# Designing a minibinder for a lasso peptide biosynthesis B2 protein

Target, the B2 protein of Pseudoxanthomonas winnipegensis (possibly one domain): MSGYQLREHLSFCLIDGRPFFLDARADRYFRLCNEMEHLFLSLLNDPSDSHAGRVLVECGVLNDAEDGLPCTAQAELTSFSVLEMPSMEQRHGALLFFEVAAIVHQTKRRLNKYGLEPTLRWCVACSANRSSTQDAAVQLDMARWSGAFLKTRKYVATPTRCLLDSLAMMKFLGRRGLYPKLVFGVTGEPFTAHCWLQAGQTLLNDNVGNTRAYTPIKVV

Starting binder, 64 residues: MRRERTEDAIDKDGNPVTVTMIEYTPDPERFPHTTVYEVYIDGKYVAEYQELDTGRPLRAEDVV

Predicted structure:
């Protein structure tokens, strides 16, 4: 029995029937040229298309596998956002500021030096031990600490960027035993990308409207 | 604004190639930090890339 899977660290999504790819090892999104795109779509519609499979393996998009075809990422539909909730009063001491500033600066340095994958590993604890986001107490803590991070982040003199800030918040929350999902999303026209954190149906660092335009391509 | 640069590189077989990268920001008003690259190797279109915002630039050696 033969099938195909994406090369390691590749993920894809479909936007209006066209595939878009993320290479998390090479730190880039990409599209295939028209010929290769057609072959990829042909294979998804007809898994017995051995010509398309062979060409895509030779060009490094696919690997041979025992069974199956590549699947797209799935992300829970969001309905709420911490940014759109009433402000929770919380005292922010100098220790919180220094913690957030240190995490943002360390994350920026690691991203620049090592790229996404090593930095992401540093940001997350062992993923096998992540707690369920459906627990109401966990979701409340998630919202409280996300809000605290966002409020404190405003005072750190490093420009905001969605990837940097999402990873930094992920590290900050992980230190408190809170493990949100990091979602990478793309649009097709124009070809743009964005990423954010969510816990179940709740966005932690973006508005619901802003993320609805994006198709998830990778969830961590 | 589209910028073009051309660099020489060595492909995986050890052959010299010429890499042309055309970079631009498709919607600078909404996404000023998004950079897309159209990549040509020896004049043949290879791919369209958008870098993750790691602060690391795309280089010709990264696409060969």
């Amino acid at each position: 029995m033969s099938g195909y899977q994406l090369r390691e660290h590749l993920s894809f999504c479909l936007i209006d029937g066209r595939p878009f790819f993320l290479d998390a090892r090479a730190d880039r999104y990409f599209r295939l040229c028209n010929e290769m795109e057609h072959l990829f779509l042909s294979l998804l519609n007809d898994p017995s298309d051995s010509h398309a499979g062979r060409v895509l393996v030779e060009c490094g998009v696919l690997n041979d596998a025992e069974d199956g075809l590549p699947c797209t990422a799935q992300a829970e539909l969001t309905s709420f956002s911490v940014l759109e909730m009433p402000s929770m009063e919380q005292r922010h001491g100098a220790l919180l500021f220094f913690e957030v500033a240190a995490i943002v600066h360390q994350t920026k340095r690691r991203l620049n030096k090592y790229g996404l994958e090593p930095t992401l590993r540093w940001c997350v604890a062992c993923s096998a031990n992540r707690s369920s986001t459906q627990d109401a107490a966990v979701q409340l803590d998630m919202a409280r600490w996300s809000g605290a991070f966002l409020k404190t982040r405003k005072y750190v003199a490093t420009p905001t960027r969605c990837l940097l800030d999402s990873l930094a918040m992920m590290k900050f929350l992980g230190r408190r035993g809170l493990y949100p999902k990091l979602v990478f999303g793309v649009t097709g026209e124009p070809f743009t990308a964005h990423c954010w954190l969510q816990a179940g149906q709740t966005l932690l660092n973006d508005n619901v409207g802003n993320t609805r335009a994006y198709t998830p391509i990778k969830v961590v | 604004m589209r910028r073009e640069r051309t660099e020489d590189a060595i492909d995986k077989d050890g052959n010299p190639v010429t890499v042309t990268m055309i970079e631009y920001t498709p919607d600078p008003e909404r996404f000023p930090h998004t950079t897309v690259y159209e990549v040509y190797i020896d004049g043949k279109y290879v791919a369209e890339y958008q870098e993750l915002d790691t602060g690391r630039p795309l280089r010709a050696e990264d696409v060969v």

The site comprises a target strand running from Asp27 to Leu32 and a neighbouring stretch from Pro190 to Ala193. The binder's fourth strand pairs with that target strand, backbone to backbone, while its loops reach the surrounding surface. All structures and binding effects here come from computational prediction, not laboratory measurement.

Each candidate is made from, and compared with, the best so far: the working design.

## 1. p.Thr54His

Q: Is p.Thr54His predicted to make the binder less effective?

A: No, about equally effective. Both loop residues rest against the target's Asp27 and Leu111. Histidine adds a hydrogen bond to Asp27, but the loop loses its backbone bonds to the target's Asn112, so gain and loss may cancel. Thr54 stays.

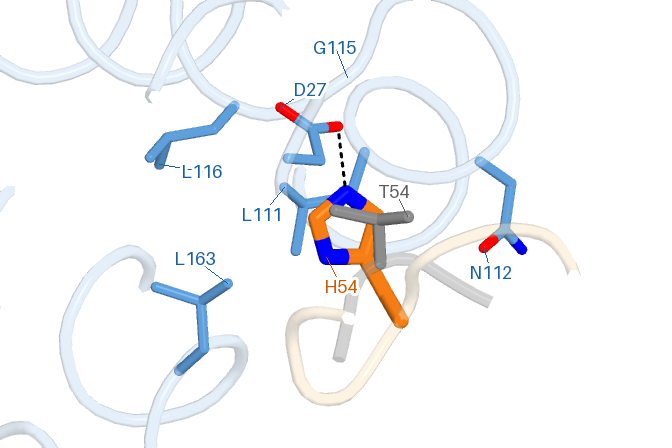
p.Thr54His near the target's Asp27, Leu111 and Asn112, with the old side chain gray, the new one orange and target residues blue. The close-ups each come from a single predicted structure, whose polar contacts are dashed; the text follows the consensus of the predictions, so the two can differ.

## 2. p.Gln50Leu

Q: Is p.Gln50Leu deleterious to predicted binding?

A: No, it is advantageous. On the fourth strand, glutamine hydrogen-bonds to the backbone of the target's Phe191 and Ala193. Leucine gives up those bonds, keeps the strand pairing with Tyr29, and packs against Tyr29, Phe191, Thr192 and now Ala193. This largely nonpolar patch probably suits a hydrocarbon better than an amide. Leu50 enters the working design.

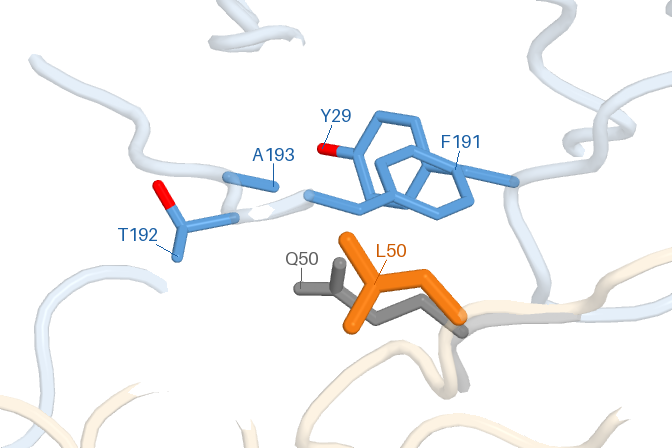
p.Gln50Leu with the target's Tyr29, Phe191, Thr192 and Ala193.

## 3. p.Pro26Asp

Q: Does p.Pro26Asp damage the modelled interface?

A: Yes, binding likely suffers. The loop proline only grazes the target's Pro190 and Phe191, and aspartate makes no lasting contact. The binder's His33 also leaves the target's Arg161, and its Glu48 leaves Phe191. Proline's rigidity may help position this loop, and it is retained.

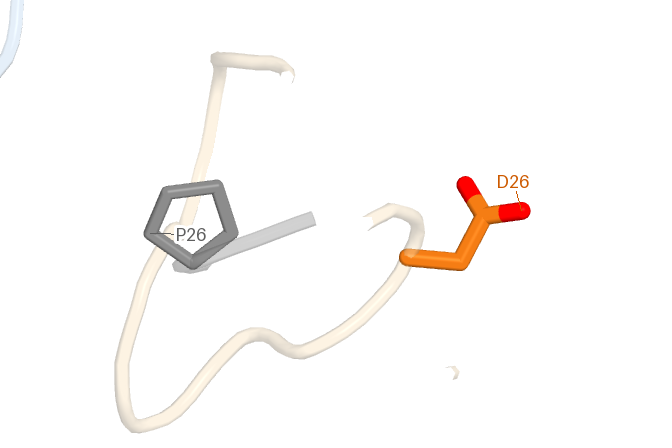
p.Pro26Asp, with the old binder overlaid on the new pose and no target residue near enough to draw.

## 4. p.Glu38Lys

Q: Does p.Glu38Lys give better predicted affinity than the working design has?

A: Yes, better affinity. Neither side chain, on the binder's third strand, holds a contact with the target, so contacts cannot explain the gain. Reversing the charge might act through the binder's fold or longer-range electrostatics. Lys38 is carried forward.

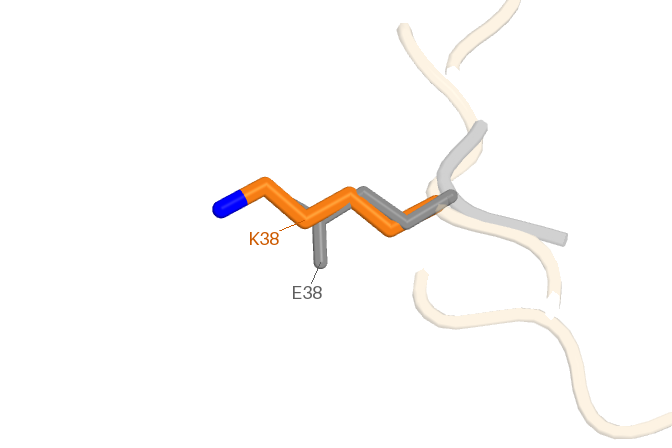
p.Glu38Lys, with no target residue near enough to draw.

## 5. p.Pro16Arg/p.Leu50Ala/p.Leu52Pro

Q: Is p.Pro16Arg/p.Leu50Ala/p.Leu52Pro predicted to make the binder less effective?

A: No, more effective. Position 16, on the second strand, stays clear of the target. Ala50 keeps the backbone pairing with the target's Tyr29 but packs only against Phe191. Leu52 reaches the target's Leu22, Asp27, Tyr29, Leu116 and Phe184, whereas Pro52 sits on Tyr29 and Ala193. Proline has no amide hydrogen, and the backbone bond to Asp27 disappears.

The pose shifts, bringing the binder's Pro26, Asp27 and Phe31 against the target's Pro190. Compact side chains may allow this seating, but no single change can be credited. All three join the working design.

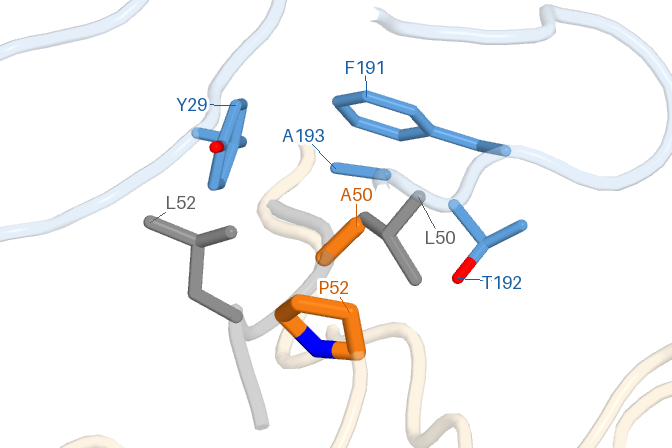
p.Leu50Ala/p.Leu52Pro near the target's Tyr29, Phe191, Thr192 and Ala193, with the old binder overlaid on the new pose.

## 6. p.Val46Ile

Q: Is p.Val46Ile deleterious to predicted binding?

A: No, it is neutral. This fourth-strand position meets the target's Cys33 through a backbone hydrogen bond, which both residues make. Both are beta-branched and suit strands, so the extra carbon seems unimportant. Val46 stays.

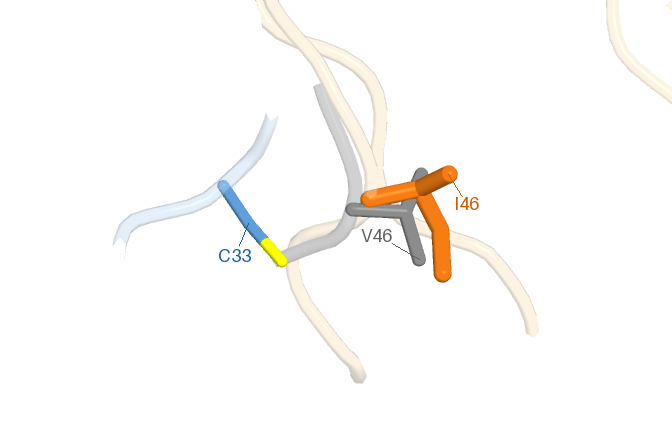
p.Val46Ile beside the target's Cys33.

## 7. p.Leu58Trp

Q: Does p.Leu58Trp damage the modelled interface?

A: Yes, binding likely suffers badly. Leu58 lies in a loop against the target's Arg28, and with tryptophan no reliable pose emerges. The large indole may not fit beside an arginine already surrounded by binder residues. Leu58 is retained.

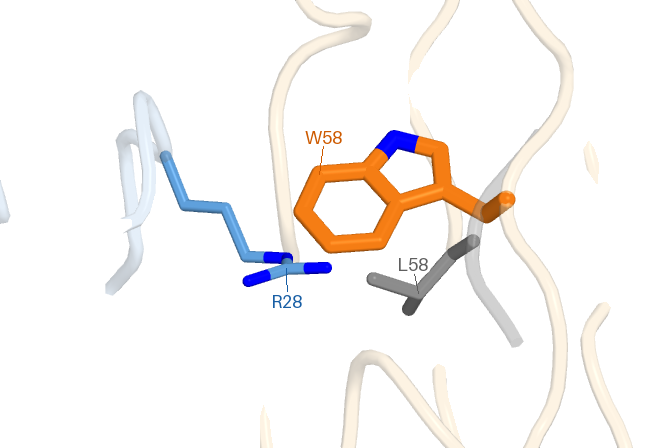
p.Leu58Trp beside the target's Arg28.

## 8. p.His33Asn

Q: Does p.His33Asn give better predicted affinity than the working design has?

A: No, about equal affinity. Since the pose shifted, this loop histidine no longer rests on the target's Arg161, and asparagine finds no partner either. Exchanging polar residues out of contact plausibly costs little. His33 stays.

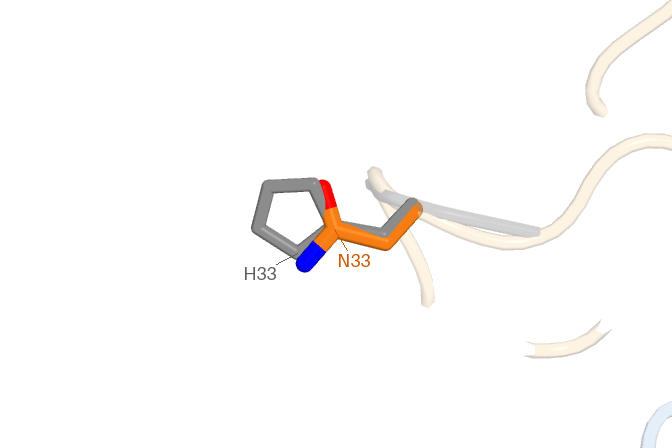
p.His33Asn, with no target residue near enough to draw.

## 9. p.Phe31Leu/p.Tyr49Trp/p.Thr54Trp

Q: Is p.Phe31Leu/p.Tyr49Trp/p.Thr54Trp predicted to make the binder less effective?

A: Yes, far less effective. In the working design, Phe31 covers the target's Pro190 and Thr192, Tyr49 lies against its Arg28 and Phe30, and Thr54 has no lasting contact. The candidate has no dependable pose. Losing the ring at 31 or adding bulk at 49 or 54 could each be responsible. None is kept.

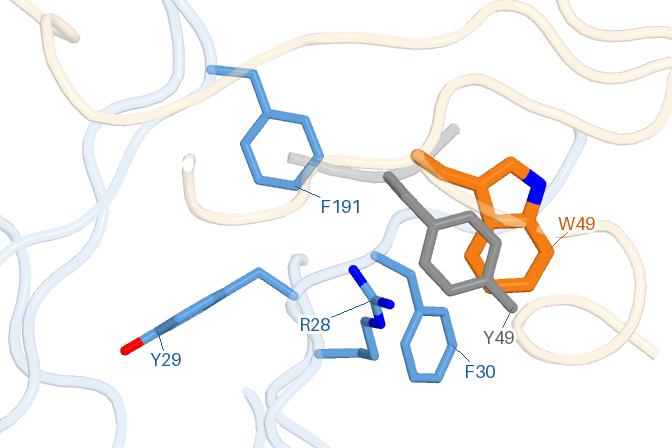
p.Tyr49Trp near the target's Arg28, Tyr29, Phe30 and Phe191, with the candidate overlaid on the earlier pose.

## 10. p.Glu51Asp

Q: Is p.Glu51Asp deleterious to predicted binding?

A: No, it is neutral. Glu51, on the fourth strand, forms a salt bridge with the target's Arg28. The shorter aspartate loses it, and the binder's Arg56 stops packing against Arg28. The bridge appears dispensable, perhaps because the binder's Asp62 also pairs with that arginine. Glu51 stays.

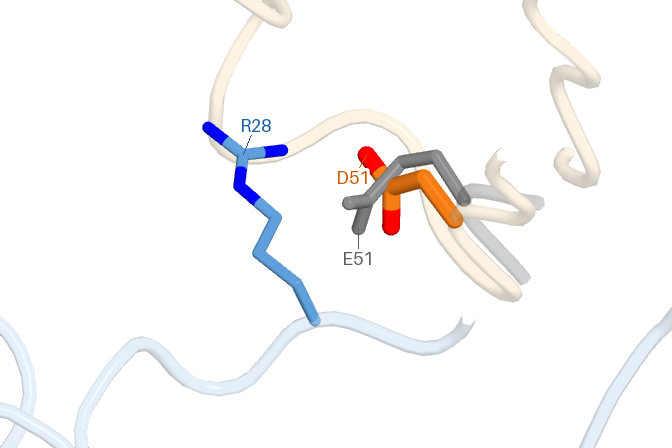
p.Glu51Asp beside the target's Arg28.

## 11. p.Phe31Tyr/p.Ala47Phe/p.Glu51Ile

Q: Does p.Phe31Tyr/p.Ala47Phe/p.Glu51Ile damage the modelled interface?

A: Yes, binding likely suffers severely. Tyr31 still covers the target's Pro190 and Thr192. Phe47 only brushes its Arg31, much as alanine does, and Ile51 replaces the Arg28 salt bridge with nonpolar packing. Despite gains elsewhere, the binder's Asp27, Thr34 and Tyr45 lose contacts with the target's Pro190, Thr192 and Cys33, respectively. Candidate 10 suggests that the lost bridge alone is not the cause, though it retains the negative charge. All three changes are dropped.

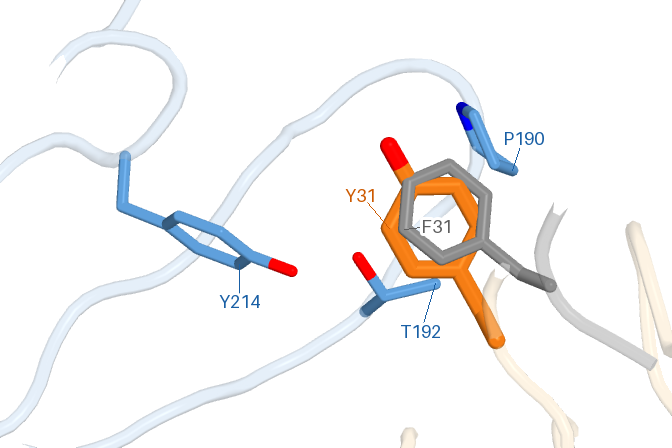
p.Phe31Tyr with the target's Pro190, Thr192 and Tyr214.

## 12. p.Arg56Leu

Q: Does p.Arg56Leu give better predicted affinity than the working design has?

A: No, much poorer affinity. This loop arginine forms a salt bridge with the target's Asp27 and hydrogen-bonds to its backbone. It also packs against the target's Arg28 and bonds to it through its own backbone. Leucine merely skims Arg28. Those polar links apparently outweigh any repulsion between the two arginines. Arg56 is retained.

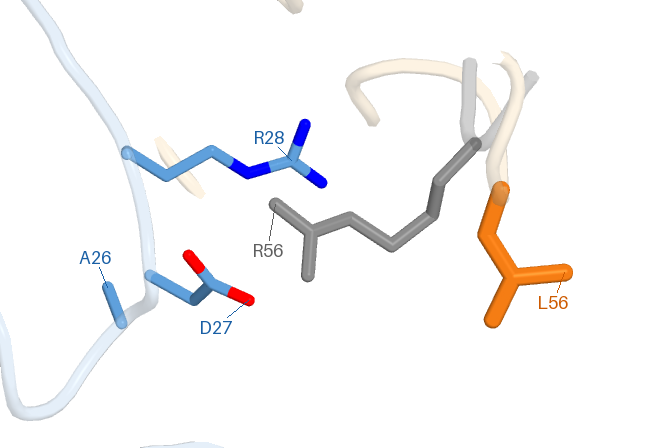
p.Arg56Leu with the target's Ala26, Asp27 and Arg28.

## 13. p.Val36Gln

Q: Is p.Val36Gln predicted to make the binder less effective?

A: Yes, less effective. Valine, on the third strand, hardly reaches the target's Phe191, while glutamine packs against it and hydrogen-bonds to its backbone. These added contacts do not explain the decline. Burying an amide, or losing a good strand-forming residue, may cost more than they return. Val36 stays.

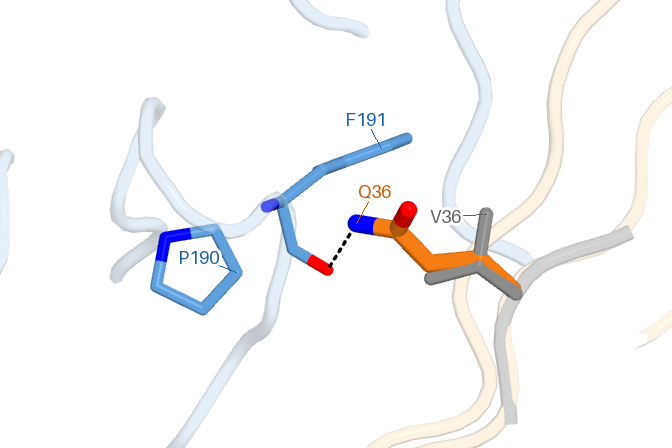
p.Val36Gln beside the target's Pro190 and Phe191.

## 14. p.Tyr49Asn

Q: Is p.Tyr49Asn deleterious to predicted binding?

A: Yes, strongly deleterious. Tyrosine spreads its ring from the fourth strand across the target's Arg28 and Phe30, and with asparagine no trustworthy pose is found. A small amide probably cannot replace that broad surface, and it favors strands less. Tyr49 is retained.

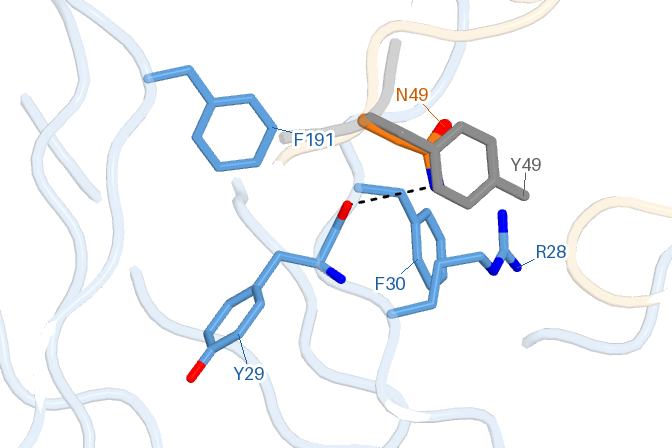
p.Tyr49Asn with the target's Arg28, Tyr29, Phe30 and Phe191.

## 15. p.Thr54Val

Q: Does p.Thr54Val damage the modelled interface?

A: No, binding likely holds. Threonine has no lasting target contact here, and the similarly shaped valine just grazes the target's Arg161. The hydroxyl seems to contribute little. Thr54 stays.

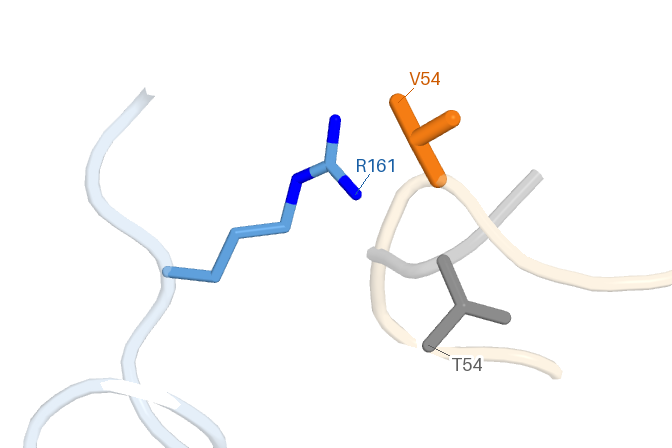
p.Thr54Val near the target's Arg161.

## 16. p.Phe31Trp/p.Val36Ile/p.Ala47Ser

Q: Does p.Phe31Trp/p.Val36Ile/p.Ala47Ser give better predicted affinity than the working design has?

A: No, far poorer affinity. Trp31 keeps the packing against the target's Pro190 and Thr192 and adds a hydrogen bond to its Tyr214. Ile36 reaches Phe191, and Ser47, like alanine, only brushes Arg31 and Cys33. As in candidate 11, the binder's Asp27 loses Pro190 and its Thr34 loses the hydrogen bond to Thr192. A larger ring at 31 may displace these neighbours, but both candidates also alter position 47, so the cause remains open. None is kept.

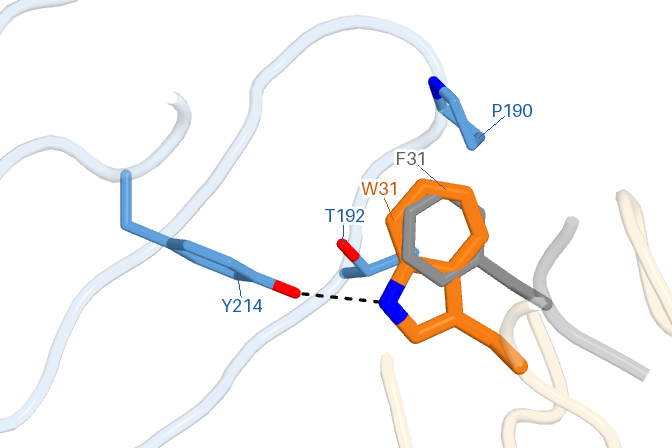
p.Phe31Trp with the target's Pro190, Thr192 and Tyr214.

## The final design

The best overall is candidate 5, which differs from the start by p.Pro16Arg/p.Glu38Lys/p.Gln50Ala/p.Leu52Pro. It is predicted to bind far better than the starting binder, with a confidently modelled interface.

Final sequence: MRRERTEDAIDKDGNRVTVTMIEYTPDPERFPHTTVYKVYIDGKYVAEYAEPDTGRPLRAEDVV

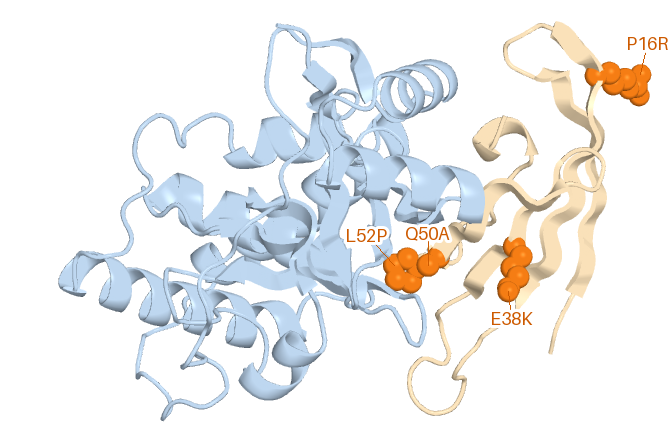
The final complex, with the target pale blue, the binder pale orange and side chains that differ from the start as orange spheres.

## What this target wants

The predictions favor a binder strand whose positions 46, 48 and 50 pair with the backbone of the target's Cys33, Arg31 and Tyr29. Position 50 suits a nonpolar side chain: leucine, or alanine as tested alongside Pro52 and Arg16.

Around the target's Asp27, Arg28 and Phe30, they favor an aromatic Tyr49, a positive, hydrogen-bonding Arg56 and a moderately sized, nonpolar Leu58. Near its Pro190 to Thr192, they favor a rigid Pro26 and a small, nonpolar Val36. Phe31 is also worth keeping, although its replacements are tested only in combination. Away from the interface, lysine is preferred to glutamate at 38, while positions 33, 46, 51 and 54 tolerate modest changes.

The predictions argue against aspartate at 26, glutamine at 36, asparagine at 49, leucine at 56 and tryptophan at 58, and against assuming that an added contact means tighter binding.